# Design review: a minibinder against a clan AA aspartic protease

The target is a clan AA aspartic protease from Clostridia.

Target sequence: MHSYEYPYIDLSISVGKYKENVHAYIDTGFEGYIVLPENYVEKIGSPAFISNWEVADGALVAAAEYIGTIVIPDIGFTLMARITCLGNEILIGRAVIDHLRLIFDRGRQVIIYND

Starting binder sequence: GKTYDVSIGIKYEEYEDDGNTIYQLFVFLKIIESGPEDEYEYLHIVRLTIKEHNGEKEYIIQIALMVVKHPR

Structure prediction before any mutation:
């Protein structure tokens, strides 16, 4: 599987009836699963729980948390995942990508294997 | 030392998906381990799913441990 924008990966998320394809930034410094922008709470609905995250200025920000599923159909990958709605970016972290073999190819693409 | 904050949660959902009726129960245990340098959040989850189509039922049990490290 190849990503057409570097260093992003296309994947599907689901939380109950809510499903969406997202274009996620691969963040090897993020040890969690996936982060969605805060406004996704309006799309997804009631969270499973709320957690506090420390942001750059040392403040704690409450974020909605969901238990859902990540799917990358092209490589047959499915994973139950924690989804955090925080900030304004879509990030995928090591809890997901450490299941995969990734090649960061000269700043042009990411090649993704589920082997 | 370390301090621990423990909570238990339960969430039940019903919805329709592609002609299936889905009944899902989540039972989870959240443990926050706070140390002097860092904080870990452990989430133990059991997700029980009944997927029903045309009167036929499939029972699915999924178990996971999810760990997130929070900087301090």
């Amino acid at each position: 599987m190849h990503s057409y924008e570097y260093p992003y990966i296309d994947l599907s998320i689901s939380v109950g009836k809510y499903k969406e394809n997202v274009h996620a930034y691969i963040d090897t410094g993020f040890e969690g699963y996936i982060v969605l922008p805060e406004n996704y709470v309006e799309k997804i609905g009631s969270p499973a729980f709320i957690s506090n995250w420390e942001v750059a200025d040392g403040a704690l920000v409450a974020a909605a948390e969901y238990i859902g599923t990540i799917v990358i159909p092209d490589i047959g990958f499915t994973l139950m995942a924690r989804i955090t709605c925080l900030g304004n970016e879509i990030l995928i972290g090591r809890a997901v990508i450490d299941h995969l073999r990734l090649i960061f190819d000269r700043g042009r693409q990411v090649i993704i294997y589920n082997d | 030392g370390k301090t621990y904050d423990v909570s238990i949660g339960i969430k039940y959902e019903e919805y329709e998906d592609d002609g299936n009726t889905i009944y899902q129960l989540f039972v989870f245990l959240k443990i926050i381990e706070s140390g002097p340098e860092d904080e870990y959040e452990y989430l133990h989850i059991v997700r029980l799913t009944i997927k029903e189509h045309n009167g036929e039922k499939e029972y699915i049990i999924q178990i996971a441990l999810m760990v997130v490290k929070h900087p301090r």

All structures and binding outcomes described here are computed predictions, not measurements.

## 1. V68→F

Substituting V68→F in binder strand 4 leaves the modelled interaction about the same. Valine touches target G32 and R82, and the larger ring also reaches Y33. However, binder L43, K69 and H70 lose contact with target I67, E31 and W53, respectively, which may cancel the gain. The starting design remains the parent sequence, the best so far and the basis for the next variant.

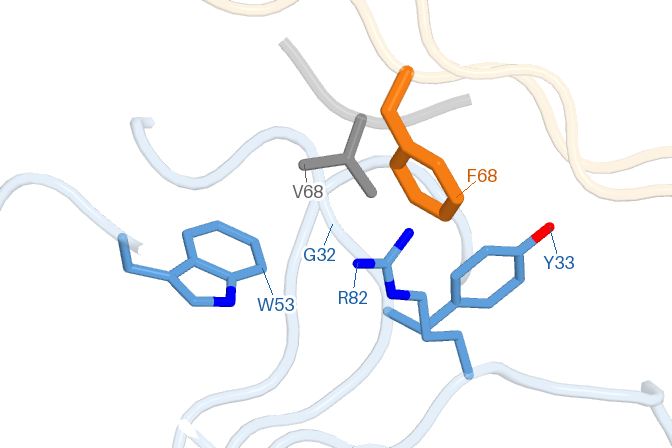
Binder V68→F beside target G32, Y33, W53 and R82, with the old side chain gray, the new one orange and target residues blue. Each close-up shows one of several predicted models, with close polar atoms joined by dashes; the discussion ignores those that don't recur across predictions.

## 2. I45→M

With I45→M in binder strand 3, the modelled interface deteriorates. Isoleucine rests against the hydrophobic target residues I67 and M80, whereas the methionine cannot be placed reliably. A rigid, β-branched side chain may suit this strand better than a flexible one, though the uncertain placement makes that tentative. The binder keeps I45.

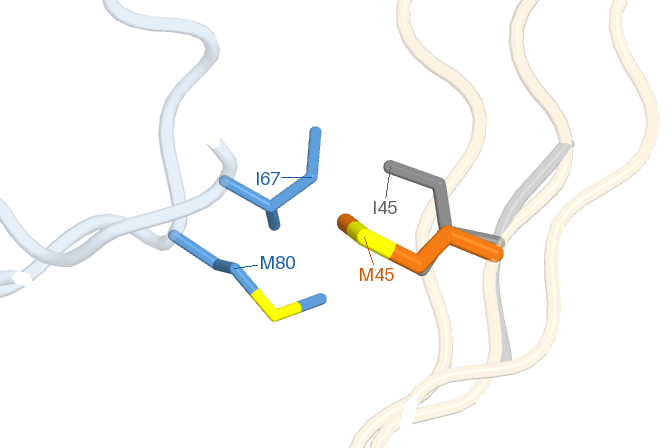
Binder I45→M beside target I67 and M80.

## 3. K69→R

The K69→R variant, altered in strand 4, is expected to bind about as well as the parent sequence. Arginine preserves the lysine's contact with target E31 and adds a salt bridge to it. The cost of stripping water from the charges may offset their attraction. The substitution is not carried forward.

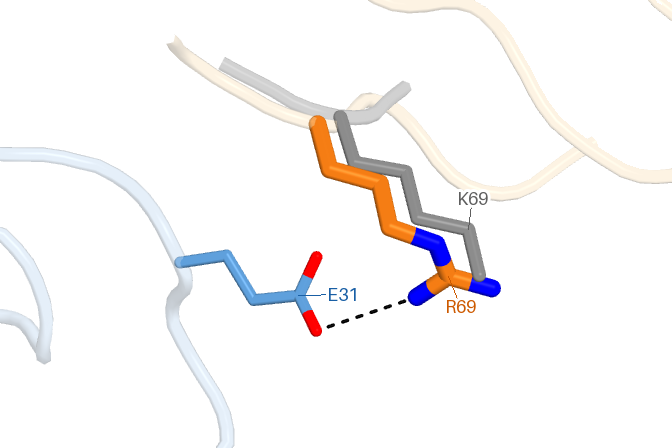
Binder K69→R with target E31.

## 4. F26→L

The modelled interaction gets much stronger with F26→L in binder strand 2. Both side chains lie against target I67, while binder L43 trades its contact with that residue for one with target R82. These small shifts do not explain so large a gain, although the smaller leucine may fit more easily than a rigid ring. This variant becomes the parent sequence.

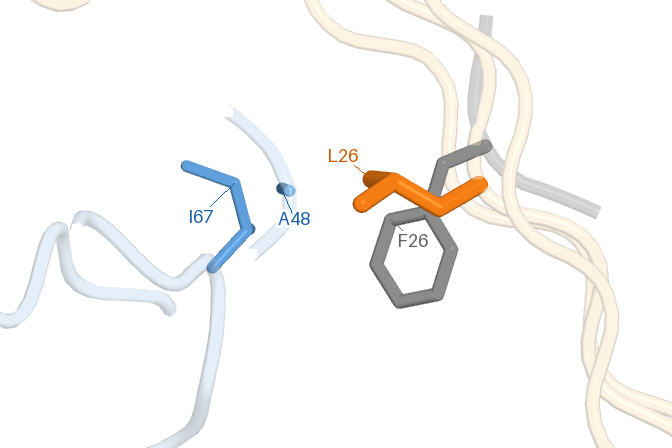
Binder F26→L near target A48 and I67.

## 5. Y15→W

Y15→W, in binder strand 1, improves the modelled interface. Tyrosine lies against target G16 and K17 and hydrogen-bonds to the G16 backbone. Tryptophan gives up that bond but keeps the packing, and its broader ring plausibly covers this loop better. Binder E13 also gains contact with target K17, and binder F28 with target I67. W15 joins L26 in the parent sequence.

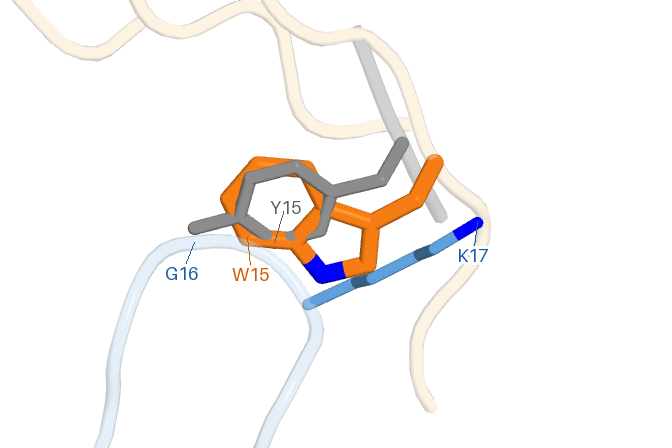
Binder Y15→W beside target G16 and K17.

## 6. E41→K

The variant carrying E41→K in strand 3 is expected to be a much weaker binder. The glutamate's salt bridge with target R82 gives way to a hydrogen bond from lysine to the target N52 backbone. Binder F28 also loses target I67, and binder V68 loses target W53 and R82. A positive charge near the arginine probably repels it and unsettles the surrounding packing. The parent sequence is unchanged.

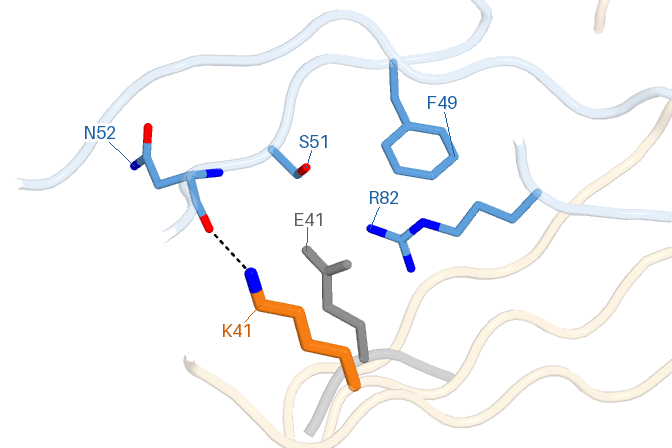
Binder E41→K among target F49, S51, N52 and R82.

## 7. D17→E

Lengthening an acidic side chain in binder strand 1 with D17→E makes little difference to the modelled interface. Either residue forms a salt bridge with target K19, suggesting that this pairing tolerates the extra methylene. A new contact between binder A64 and target M80 brings no evident benefit, and the binder retains D17.

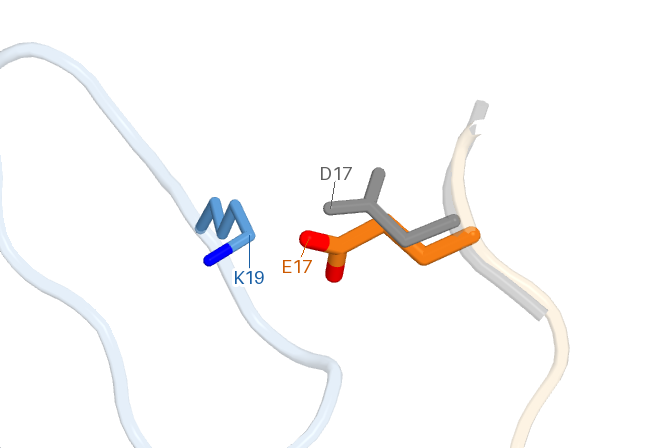
Binder D17→E with target K19.

## 8. R47→M

Predicted binding holds steady after R47→M in binder strand 3. Methionine maintains the arginine's packing against target M80 but loses its hydrogen bond to target T69. Elsewhere, binder A64 meets target M80, and binder K11 loses its hydrogen bond to the target S46 backbone. The arginine's nonpolar stem may matter more here than its charged tip. The substitution is not adopted.

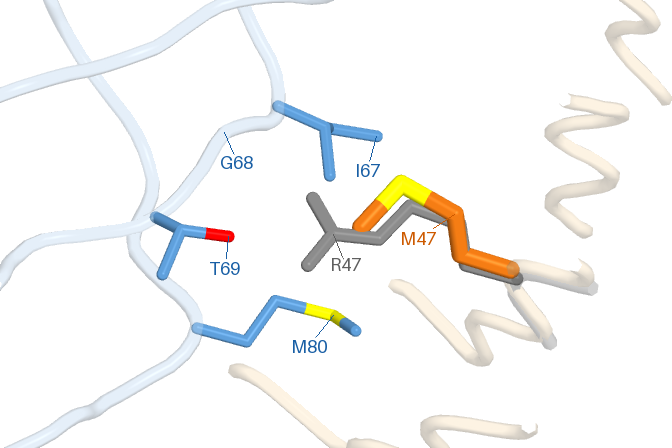
Binder R47→M near target I67, G68, T69 and M80.

## 9. W15→L

The modelled interface deteriorates sharply with W15→L in binder strand 1. Leucine still touches target G16 and K17, but binder E13 loses target K17 and binder F28 loses target I67. A new hydrogen bond from binder K30 to the target I50 backbone does not compensate. Hydrophobicity alone seems insufficient, perhaps because a flat ring lies against a glycine backbone better than a branched chain does. The binder keeps W15.

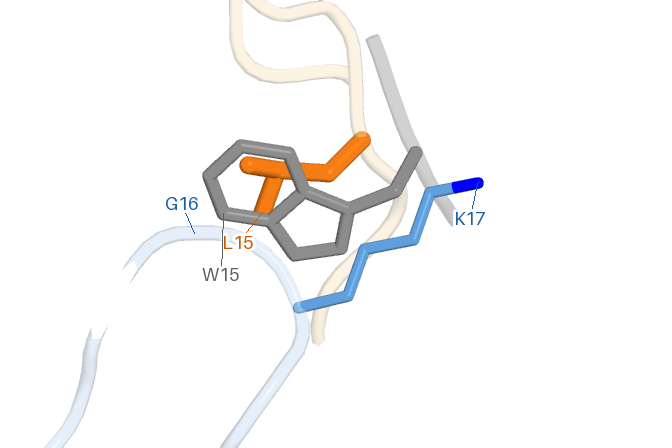
Binder W15→L beside target G16 and K17.

## 10. W15→Q

A polar substitution at the same binder position, W15→Q, makes the modelled interaction much weaker. Glutamine keeps contact with target G16 and K17 and adds a hydrogen bond to the K17 backbone, while binder E13 loses its contact with K17. Taken with tyrosine and leucine, this suggests that the loop rewards broad aromatic surface more than hydrogen bonding. Tryptophan stays in the parent sequence.

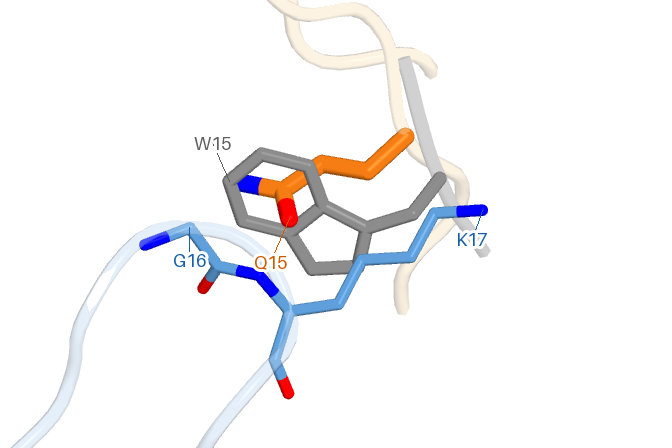
Binder W15→Q beside target G16 and K17.

## 11. M66→R

M66→R, in strand 4, is expected to give a far weaker binder. Methionine sits among target Y33, M80, A81 and R82. Of these, arginine retains only Y33, instead touching target A95 and hydrogen-bonding to the E31 backbone.

Binder K30 and R47 gain hydrogen bonds to target S51 and the G68 backbone, but binder E13, F28 and V68 lose target K17, I67 and W53, respectively. The likely problem is a positive charge in a largely nonpolar site bordered by target R82. Methionine is retained.

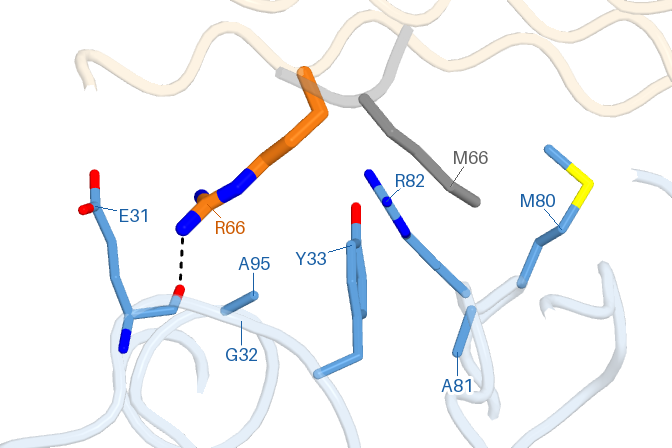
Binder M66→R among target E31, G32, Y33, M80, A81, R82 and A95.

## 12. I63→V

The modelled interaction is essentially unchanged by I63→V in binder strand 4. Neither residue makes a persistent contact with the target, and both are β-branched and well suited to a strand, which may explain the tolerance. The parent sequence keeps isoleucine.

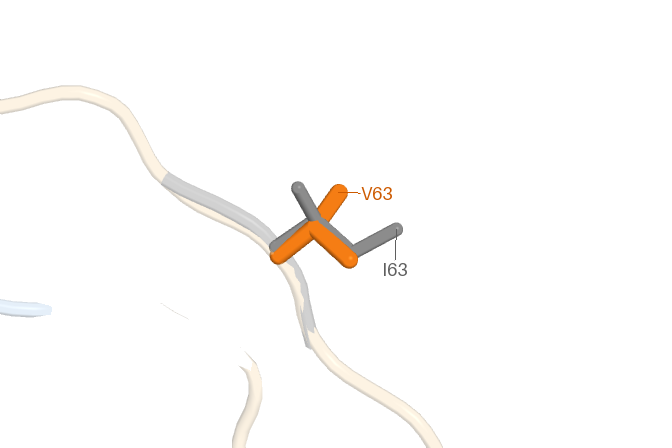
Binder I63→V, with no target residue close enough to be drawn.

## 13. E41→Y

With E41→Y in binder strand 3, the modelled interface improves. The salt bridge to target R82 disappears, but tyrosine packs against that arginine and also against target F49 and S51. Binder V68 gains target G32 and Y33, while target M80 gains binder A64 and loses binder I45 and Q62.

An acid is therefore not required at this position, and wider packing by a neutral ring appears to outweigh the ion pair. The lysine result probably reflects adding a positive charge without supplying such packing. Y41 enters the parent sequence alongside W15 and L26.

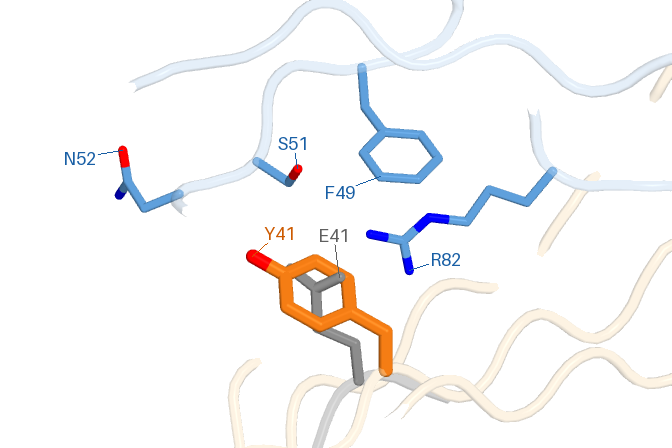
Binder E41→Y among target F49, S51, N52 and R82.

## 14. R47→M

Applied to the parent sequence that now carries Y41, R47→M again leaves predicted binding about level. Contact with target M80 persists and the hydrogen bond to target T69 is lost, this time with no changes elsewhere. That supports the inference that the bond contributes little overall. The binder keeps R47.

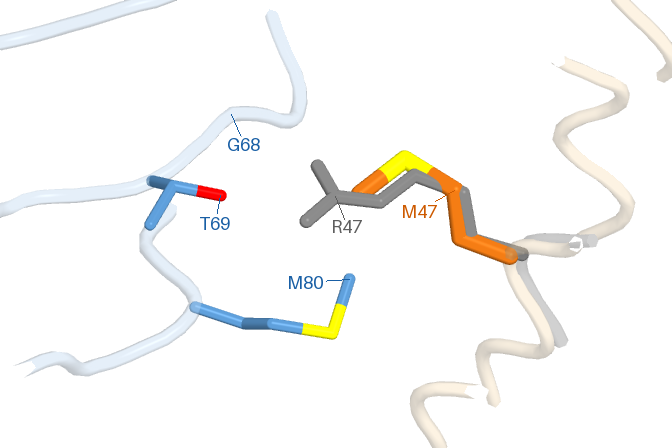
Binder R47→M near target G68, T69 and M80.

## 15. V68→F

When V68→F is made in the current parent sequence, the modelled interaction gets weaker. Valine now touches target G32, Y33, W53 and R82, whereas phenylalanine holds only Y33 and R82. Binder I45 regains target M80, but binder K11, Y41 and L43 lose target A48, R82 and I67, respectively.

The same substitution is neutral in the starting design, so its effect depends on context. With valine more fully engaged and binder Y41 sharing target R82, there may be less room for a ring. Valine stays.

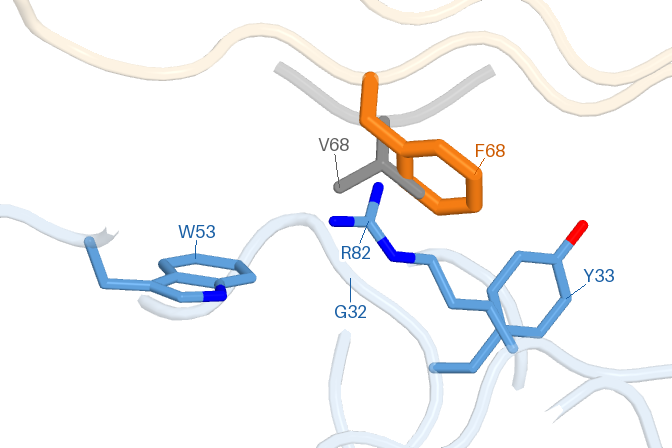
Binder V68→F beside target G32, Y33, W53 and R82.

## 16. D17→E

Repeating D17→E with binder Y41 present has no appreciable effect on the modelled interface. The salt bridge to target K19 survives, and no other contacts change. The two acids appear interchangeable here, and the parent sequence retains aspartate.

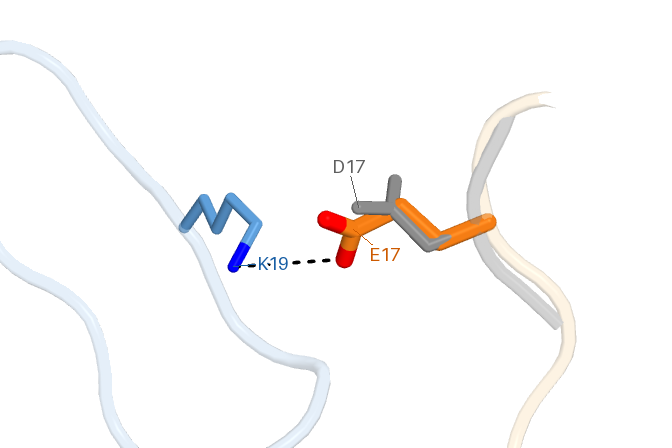
Binder D17→E with target K19.

## 17. G9→I

The G9→I variant, altered in strand 1, is expected to be a weaker binder. Glycine has no lasting contact with the target, while isoleucine reaches target A48. Binder I45 and Q62 also gain target M80, and target I67 exchanges binder L43 for binder M66. These mostly added contacts do not explain the decline; the extra bulk may strain the binder's sheet or alter how it sits. Glycine is kept.

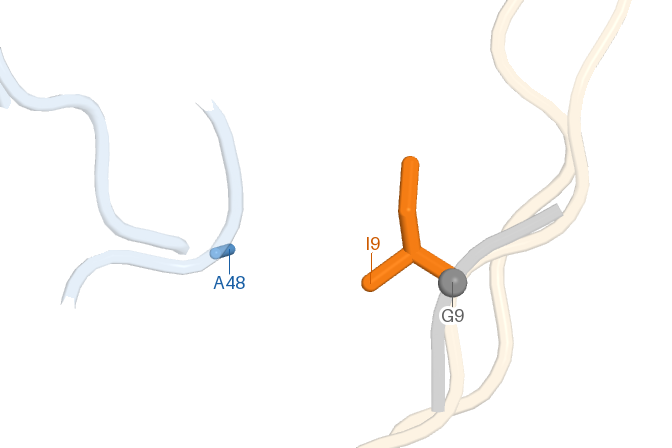
Binder G9→I with target A48.

## 18. F28→I

F28→I, in binder strand 2, makes the modelled interface deteriorate greatly. Phenylalanine spans target A48, F49 and I67, but isoleucine reaches only I67. Binder L43, A64 and V68 also lose target I67, M80 and W53, respectively, although binder I45 regains M80. The ring's reach seems necessary to bridge this hydrophobic surface, and F28 remains in the parent sequence.

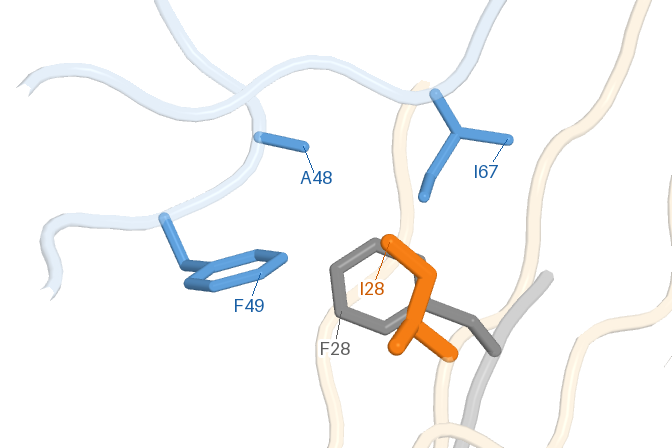
Binder F28→I beside target A48, F49 and I67.

## The final design and what the target favors

The best design combines F26→L, Y15→W and E41→Y. It is expected to be a much stronger binder than the starting design, and its interface is predicted with confidence.

Final binder sequence: GKTYDVSIGIKYEEWEDDGNTIYQLLVFLKIIESGPEDEYYYLHIVRLTIKEHNGEKEYIIQIALMVVKHPR

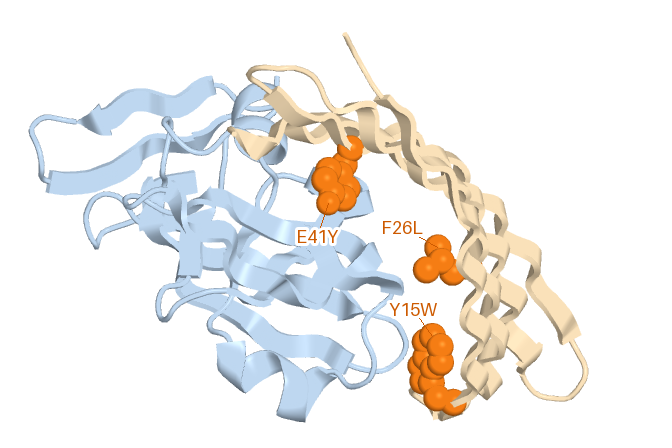
The final complex, with the target pale blue, the binder pale orange and side chains that differ from the start shown as orange spheres.

The predictions favor a sheet that covers target A48, F49, I67 and M80 with hydrophobic side chains of well-matched size. On the binder, that means an aromatic ring at position 28, leucine over phenylalanine at 26, and isoleucine over methionine at 45, with L43 packing alongside. Around target Y33 and R82, the preferred binder residues are methionine at 66, a compact valine at 68 and tyrosine at 41, which also reaches target F49 and S51. Against the target's G16–K17 loop, binder position 15 does best with a broad aromatic side chain, tryptophan ahead of tyrosine.

The polar contacts tested at binder positions 17, 47 and 69 look more forgiving. Either acid serves at 17 opposite target K19, arginine or methionine at 47 against target M80, and lysine or arginine at 69 beside target E31. The predictions argue against positive charge at binder positions 41 and 66 near target R82, against replacing the rings at 15 and 28 with smaller side chains, and against extra bulk at 9 or, once the surrounding packing is established, at 68.